# Minibinder design against a bacterial toxin

Target, a bacterial toxin: MVFVETSVFTKRIVRLGLDDALRGLQLELLENPTAGDLDPGTGGLRKVRMPDPTRGKGKRGGGRVHYLWLPHRGMIYLLFAYSKDEDDTLSEQQKRALRAVVEGIKKERSA

Starting binder: MSEKPMLTFLVKIYYIENGELRVYRVRVDIVDVEGDYLVIRVDGEVYRLPASEFHKKIYEIAQEAKRRIREALQ

Backbone model:
Amino acid sequence: MVFVETSVFTKRIVRLGLDDALRGLQLELLENPTAGDLDPGTGGLRKVRMPDPTRGKGKRGGGRVHYLWLPHRGMIYLLFAYSKDEDDTLSEQQKRALRAVVEGIKKERSA
Amino acid sequence: MSEKPMLTFLVKIYYIENGELRVYRVRVDIVDVEGDYLVIRVDGEVYRLPASEFHKKIYEIAQEAKRRIREALQ
């Protein structure tokens, strides 16, 4: 299994202090890559809540992750992470690049 | 060459060495989007490819990384 992270995902994980939560999510996805809820009409985008290793911190509830599971090549793309308290801060250039990549992945699957 | 990427992907390959979990990282920069094409940079080399071939390119990069890991573990 190969994990591919975007720079925006990695930066958000570091900034939010979610490295341990991410490790727990990766272990879960290795066992069950379809654990996340499929977003209909998004071309396979899934969302999942990261496990909270610090169960005593009720405020966290764990961050949320949007990802793609692409079984034909055994890859998971970790696209971005967020919490309820923070806006997604993708620039227009980041959105444009991400959109182009996701649309390209959809086209590869239909070819 | 000092062009700021639009977005960077980190390809992470996890492997076991002497009973320990390790990670090999490859950086892939999206430098530009030109219609249905992506301009990407990997290890200083620039590629222009259809966006529909991006996932295949990432797969090929991962396979090469896995080969290098096996070679280093011998």

All structures here were computed, and each outcome reflects how a modelled interface was rated rather than a measurement.

1. Swapping Lys12 to Leu, Val33 to Ser and Tyr59 to Glu gave a mutant that ranked worse than the starting binder, the first baseline. On the binder's first strand, Leu12 kept the backbone hydrogen bond to target Phe3 but lost the salt bridge to target Glu5. Ser33, on the second strand, gave up a backbone bond to target Arg96 and packing against Ala97 and Ala100. In the helix, Glu59 formed a salt bridge with target Arg73 but left Met75. Together, the losses probably outweighed that gain.

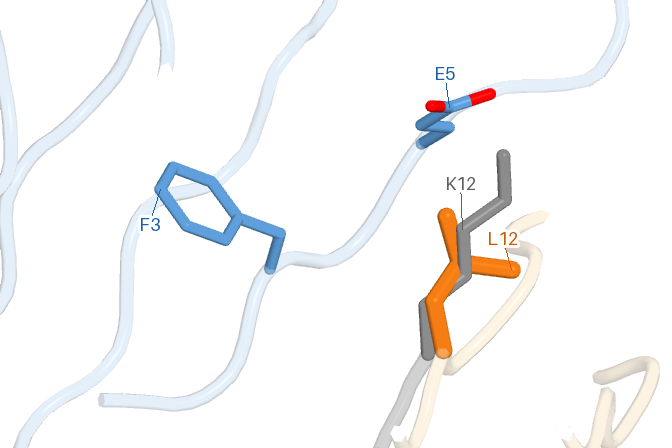
Lys12 to Leu beside target Phe3 and Glu5, with the old side chain gray, the new one orange and target residues blue. Dashes in these pictures mark polar contacts in a single prediction; the text goes by what most predictions agree on, which may be fewer bonds.

2. Met6 to Leu, Lys12 to Pro and Ala72 to Leu left predicted affinity about the same. Leu6 reached target Gln93 but no longer Arg96 or Ala97. Proline has no backbone NH or charge, and Pro12 lost both the bond to target Phe3 and the salt bridge to Glu5. Binder Arg25 paired with that glutamate instead, perhaps compensating. Binder position 72 stayed off the interface.

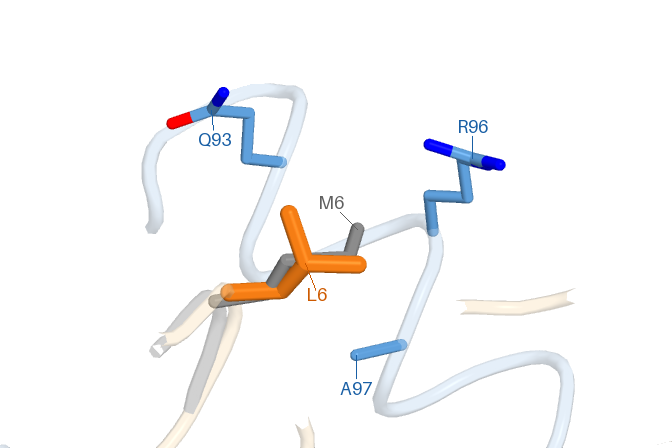
Met6 to Leu near target Gln93, Arg96 and Ala97.

3. With His55 to Asp and Ile58 to Val, both in the helix, the mutant ranked level with the baseline. Asp55 kept the hydrogen bond to target Tyr77 and gained a salt bridge to Arg73, but its negative charge lay near target Glu108, which may have cancelled the benefit. The smaller Val58 still rested against target Met75.

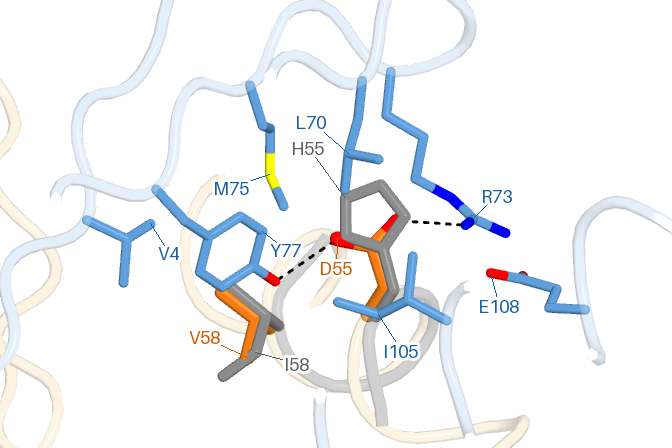
His55 to Asp and Ile58 to Val near target Arg73, Met75, Tyr77 and Glu108.

4. Leu21 to Glu, His55 to Asn and Tyr59 to His came out ahead in the prediction, and this mutant became the baseline. Being neutral, Asn55 could hydrogen-bond to both Tyr77 and Glu108 of the target without charge repulsion. His59 still lay against target Arg73 and Met75 and added a hydrogen bond to the arginine. Glu21, on the second strand, only grazed target Arg23. The new hydrogen bonds plausibly helped, though no swap was tested alone.

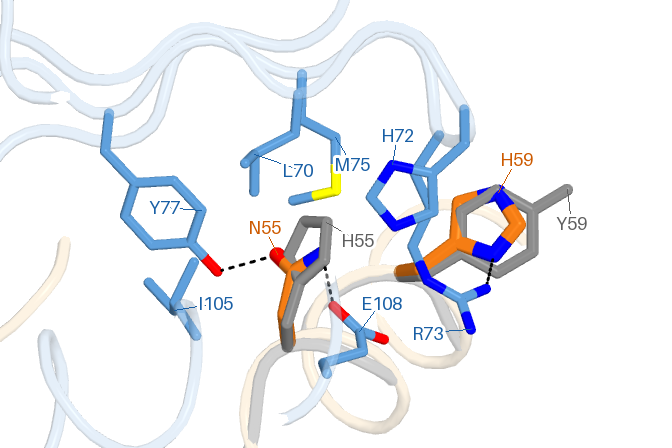
His55 to Asn and Tyr59 to His among target Arg73, Met75, Tyr77 and Glu108.

5. Predicted affinity was far lower after Phe9 to Ile, Leu38 to Met and Ile58 to Lys. The complex could not be modelled reliably, so the new contacts were unknown. Phe9 had nestled among target Val4, Thr6, Tyr77 and Val101, Ile58 had met target Met75, and Leu38, on the third strand, had lain at the edge of the interface. Removing the ring or placing a charge against methionine could each have spoiled this largely nonpolar packing.

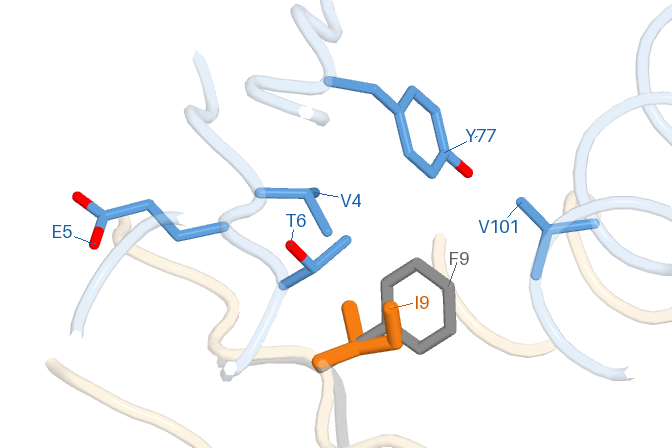
Phe9 to Ile near target Val4, Thr6, Tyr77 and Val101.

6. Met6 to Gln with Lys56 to Tyr ranked worse. Gln6 retained only target Gln93, while Tyr56 stayed against target Arg73 and added a backbone hydrogen bond to Glu108. Leu6 had shed the same contacts in mutant 2 with no net cost, so the contacts did not clearly explain the drop.

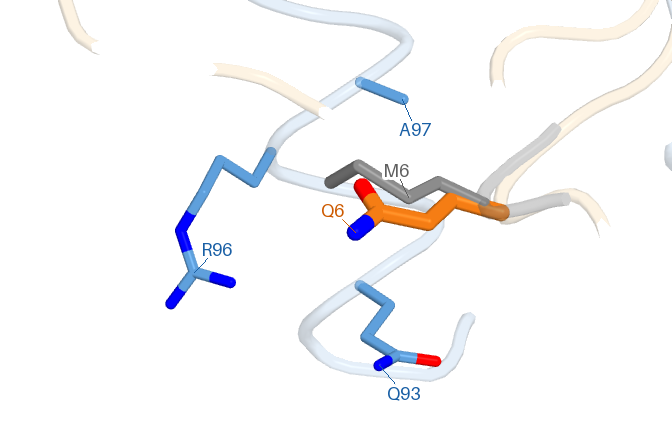
Met6 to Gln near target Gln93, Arg96 and Ala97.

7. The mutant carrying Phe9 to Tyr, Asn55 to Phe and Lys66 to Ile came out far behind in the prediction. Of the old pocket, Tyr9 touched only target Thr6. Phe55 could not make asparagine's hydrogen bonds and lay against target Tyr77, Val101, Gly104 and Ile105. Binder Leu7 and Ile30 also parted from target Ala97, while position 66 still just brushed target Val2. The added hydroxyl or the new ring may have pushed the binder out of place.

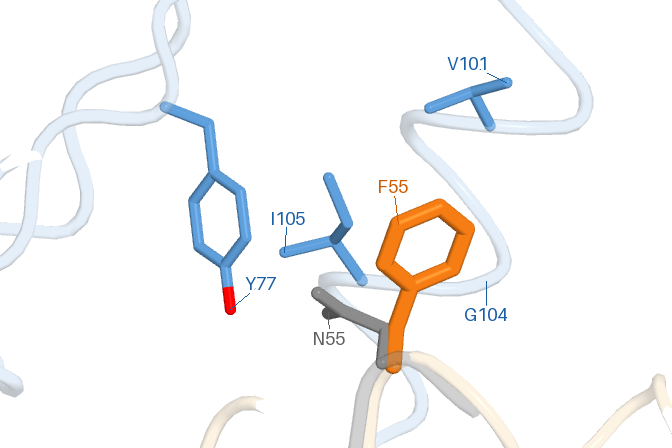
Asn55 to Phe near target Tyr77, Val101, Gly104 and Ile105, with the old binder laid onto the new pose.

8. Leu10 to Ile and Val11 to Ile made no real difference to the ranking. Ile10 kept the backbone hydrogen bond to target Glu5, and Ile11 still leaned on target Val4. Isoleucine suits strands, and such conservative swaps apparently left the pairing between binder and target strands intact.

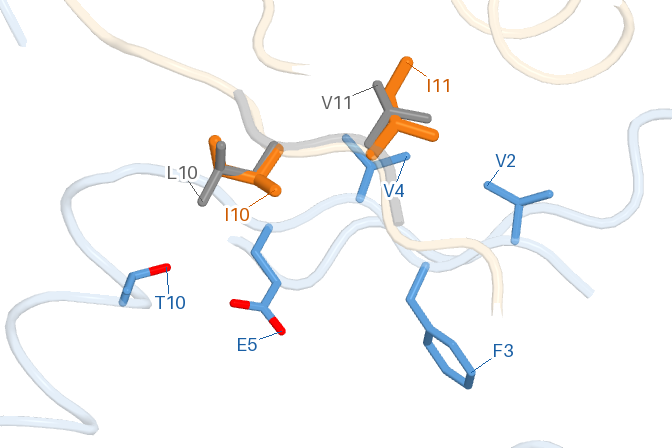
Leu10 to Ile and Val11 to Ile along target Phe3, Val4 and Glu5.

9. Leu7 to Ile together with Phe54 to Leu lowered predicted affinity. Leu7 had sat among target Val8, Ala97 and Leu98; isoleucine, which branches closer to the backbone, kept only Leu98 of these and met Thr6 and Gln94. In the helix, Leu54 held target Val101 but lost Tyr77, and binder His59 and Ala62 slipped off target Met75 and Val2, respectively. Shape seemed to matter here as well as hydrophobicity.

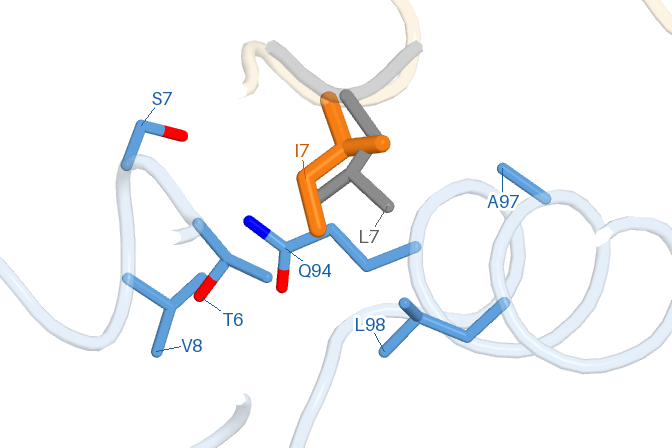
Leu7 to Ile near target Thr6, Val8, Gln94, Ala97 and Leu98.

10. A mutant with Leu10 to Ile, Arg22 to Lys and Val31 to Leu ranked about even with the baseline. Ile10 again preserved the backbone bond to target Glu5. Binder positions 22 and 31, on the second strand, had no lasting contact with the toxin before or after.

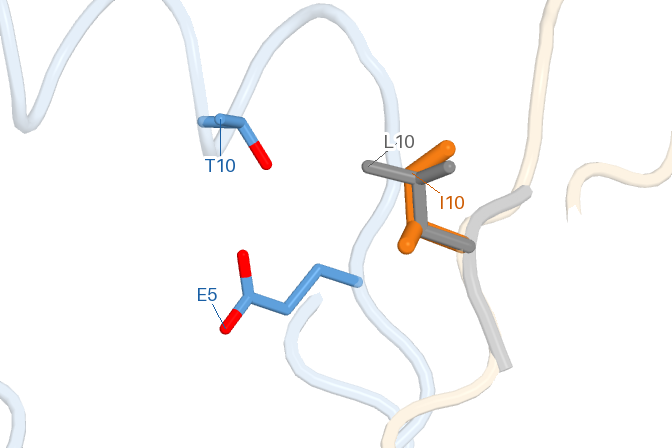
Leu10 to Ile beside target Glu5 and Thr10.

11. Leu7 to Asn and Glu21 to Asp ranked far worse. Asn7 hydrogen-bonded to the backbone of target Gln94 but abandoned Val8, Ala97 and Leu98. Asp21 gained a salt bridge with target Arg23. The likely cause was the polar amide at a nonpolar site, a loss that the new polar contacts apparently could not repay.

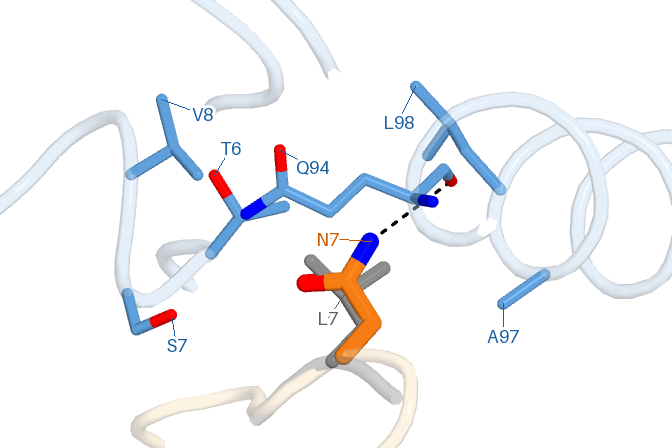
Leu7 to Asn near target Val8, Gln94, Ala97 and Leu98.

12. Combining Leu7 to Met, Ala51 to Leu and Phe54 to Leu put the mutant far behind in the prediction. Met7 touched target Thr6, Gln94, Ala97 and Leu98 but missed Val8, and Leu54 again lost target Tyr77. Leu51 pressed on target Ala100 and Glu103, where alanine had only skimmed the surface. The losses of target Val8 and Tyr77 echoed mutant 9, but the contacts did not explain the steeper fall.

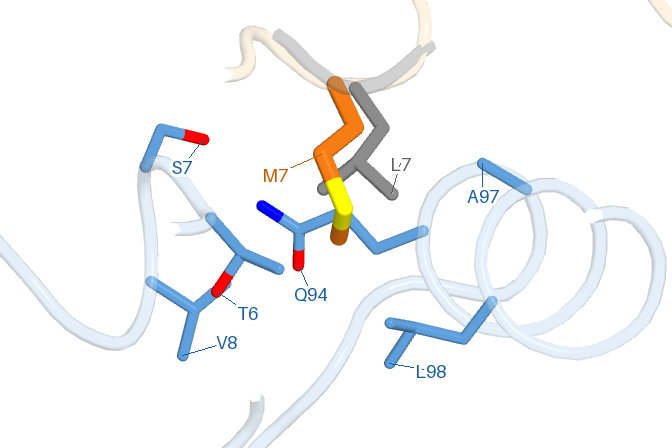
Leu7 to Met near target Thr6, Val8, Gln94, Ala97 and Leu98.

13. Predicted affinity was essentially unchanged by Asn55 to Gly and Lys66 to Arg. With no side chain, Gly55 lost the hydrogen bonds to target Tyr77 and Glu108, while Arg66 only brushed target Met1 and Val2. This suggested that those bonds were dispensable and that the site tolerated empty space.

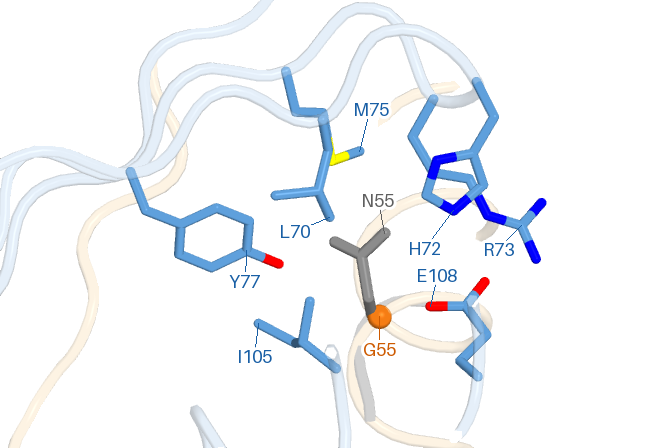
Asn55 to Gly near target Arg73, Tyr77 and Glu108.

14. Asp32 to Pro with Leu38 to Ile ranked far worse, and no trustworthy complex emerged. Asp32 had only lightly touched target Arg96, as Leu38 had target Ala100 and Val101. Both sat in binder strands, so the damage may have been to the fold. Proline can disrupt a sheet, and here it adjoined binder Val33, whose backbone had bonded to target Arg96.

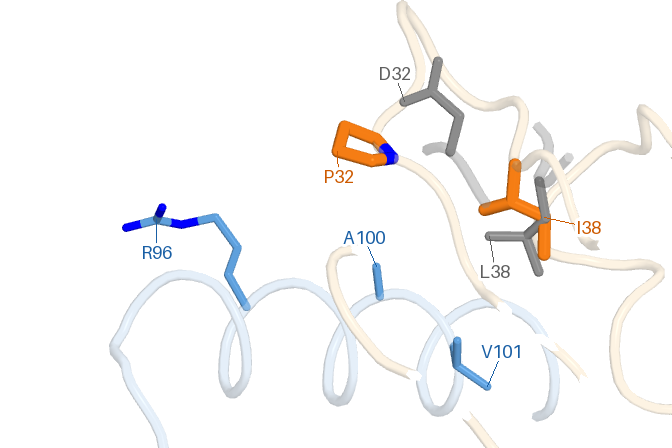
Leu38 to Ile and Asp32 to Pro near target Arg96, Ala100 and Val101.

15. Thr8 to Gln and Asn55 to Tyr gave much lower predicted affinity. Gln8 preserved the backbone hydrogen bonds to target Ser7. Tyr55 kept a hydrogen bond to target Glu108 and added packing on Arg73, but lost the bond to Tyr77. Since Gly55 had also lacked that bond, crowding by a large ring was a likelier cause, consistent with mutant 7, though neither mutant isolated it.

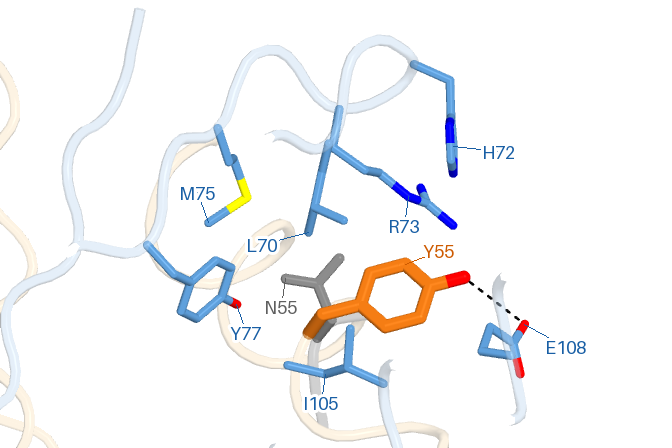
Asn55 to Tyr among target Leu70, Arg73, Tyr77 and Glu108.

16. Met6 to Lys, Leu10 to Tyr and Ala51 to Lys came out level in the prediction. Lys6 kept only target Gln93, and binder Ile30 lost target Ala97. Tyr10 held its backbone bond and added packing against target Ser7 and Thr10, while Lys51 formed a salt bridge with target Glu103. Gains and losses may have balanced.

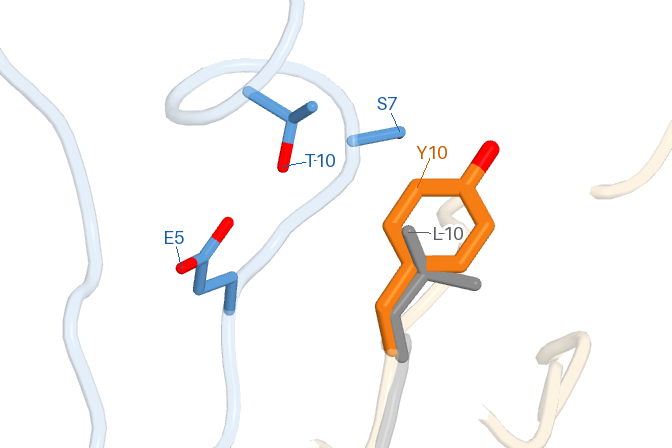
Leu10 to Tyr beside target Glu5, Ser7 and Thr10.

17. With Leu10 to Ile, Ile16 to Thr and Ile58 to Val, the mutant ranked better and became the new baseline. Ile10 still bonded to the backbone of target Glu5, Val58 still met target Met75, and Thr16, on the first strand, stayed clear of the toxin. The contacts offered no explanation, and Ile10 and Val58 had each appeared earlier in mutants that merely tied.

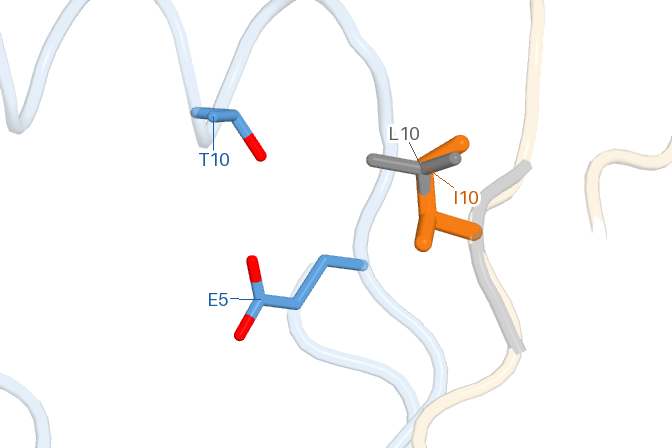
Leu10 to Ile beside target Glu5 and Thr10.

18. Lys4 to Pro and Asn55 to Ser raised predicted affinity, and both swaps were carried forward. Pro4 lay in a loop with no stable target contact. Ser55 let go of target Tyr77 but kept the hydrogen bond to Glu108. Binder Ile13 now met target Val2, and binder His59 bonded to the backbone of target Arg73. The smaller serine may have let the helix settle closer, although proline could also have helped by stiffening the loop.

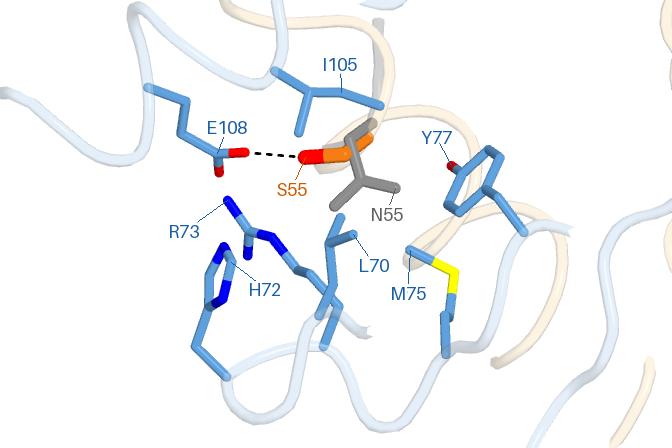
Asn55 to Ser near target Arg73, Tyr77 and Glu108.

19. Tyr14 to Trp and Phe54 to Tyr came out behind in the prediction. On the first strand, Tyr14 had lain against target Phe3, Arg23 and Gln26 and hydrogen-bonded to the glutamine; the bulkier tryptophan made only glancing contact. Tyr54 lost target Tyr77, and binder Val33 lost its backbone bond to target Arg96. Either aromatic swap could have upset a close fit.

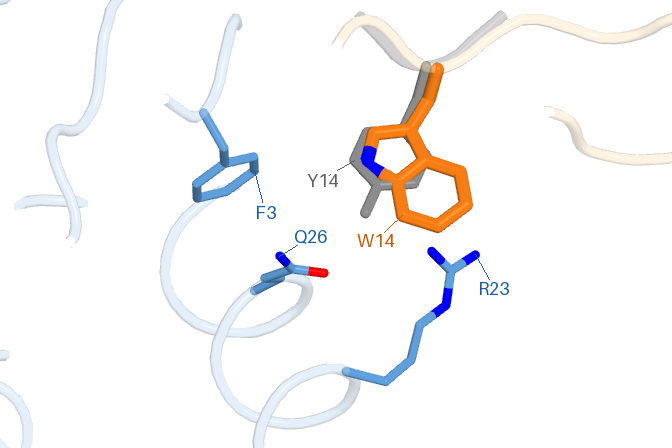
Tyr14 to Trp near target Phe3, Arg23 and Gln26.

The best design overall was mutant 18, which ranked far better than the start and had a confidently predicted interface. It carried Lys4 to Pro, Leu10 to Ile, Ile16 to Thr, Leu21 to Glu, His55 to Ser, Ile58 to Val and Tyr59 to His.

Final binder: MSEPPMLTFIVKIYYTENGEERVYRVRVDIVDVEGDYLVIRVDGEVYRLPASEFSKKVHEIAQEAKRRIREALQ

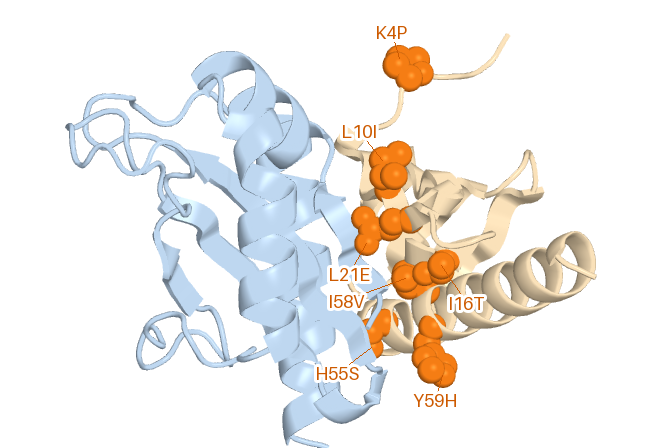
The final complex, with the target pale blue, the binder pale orange and side chains that differ from the start as orange spheres.

For this toxin, the predictions favored a binder strand paired through positions 8, 10 and 12 with target Ser7, Glu5 and Phe3, with some freedom of side chain at position 10. They also favored a closely fitted nonpolar core: binder Leu7 against target Val8, Ala97 and Leu98, and binder Phe9 and Phe54 against target Tyr77 and Val101. Every mutant that altered one of these three fell behind, although always alongside other swaps.

Around that core, the favored design had a small, neutral, polar residue at position 55 facing target Glu108, a modest nonpolar one at 58 against target Met75, and His59 bonding to target Arg73. Binder Tyr14 hydrogen-bonded to target Gln26, binder Val33 lay along target Arg96 and Ala100, and binder Lys12, Glu21 and Asp36 formed salt bridges with target Glu5, Arg23 and Lys107, respectively. The predictions argued against a polar residue at binder position 7, Phe or Tyr at 55, and trading nonpolar packing for a salt bridge, and more tentatively against proline at 32 or lysine at 58.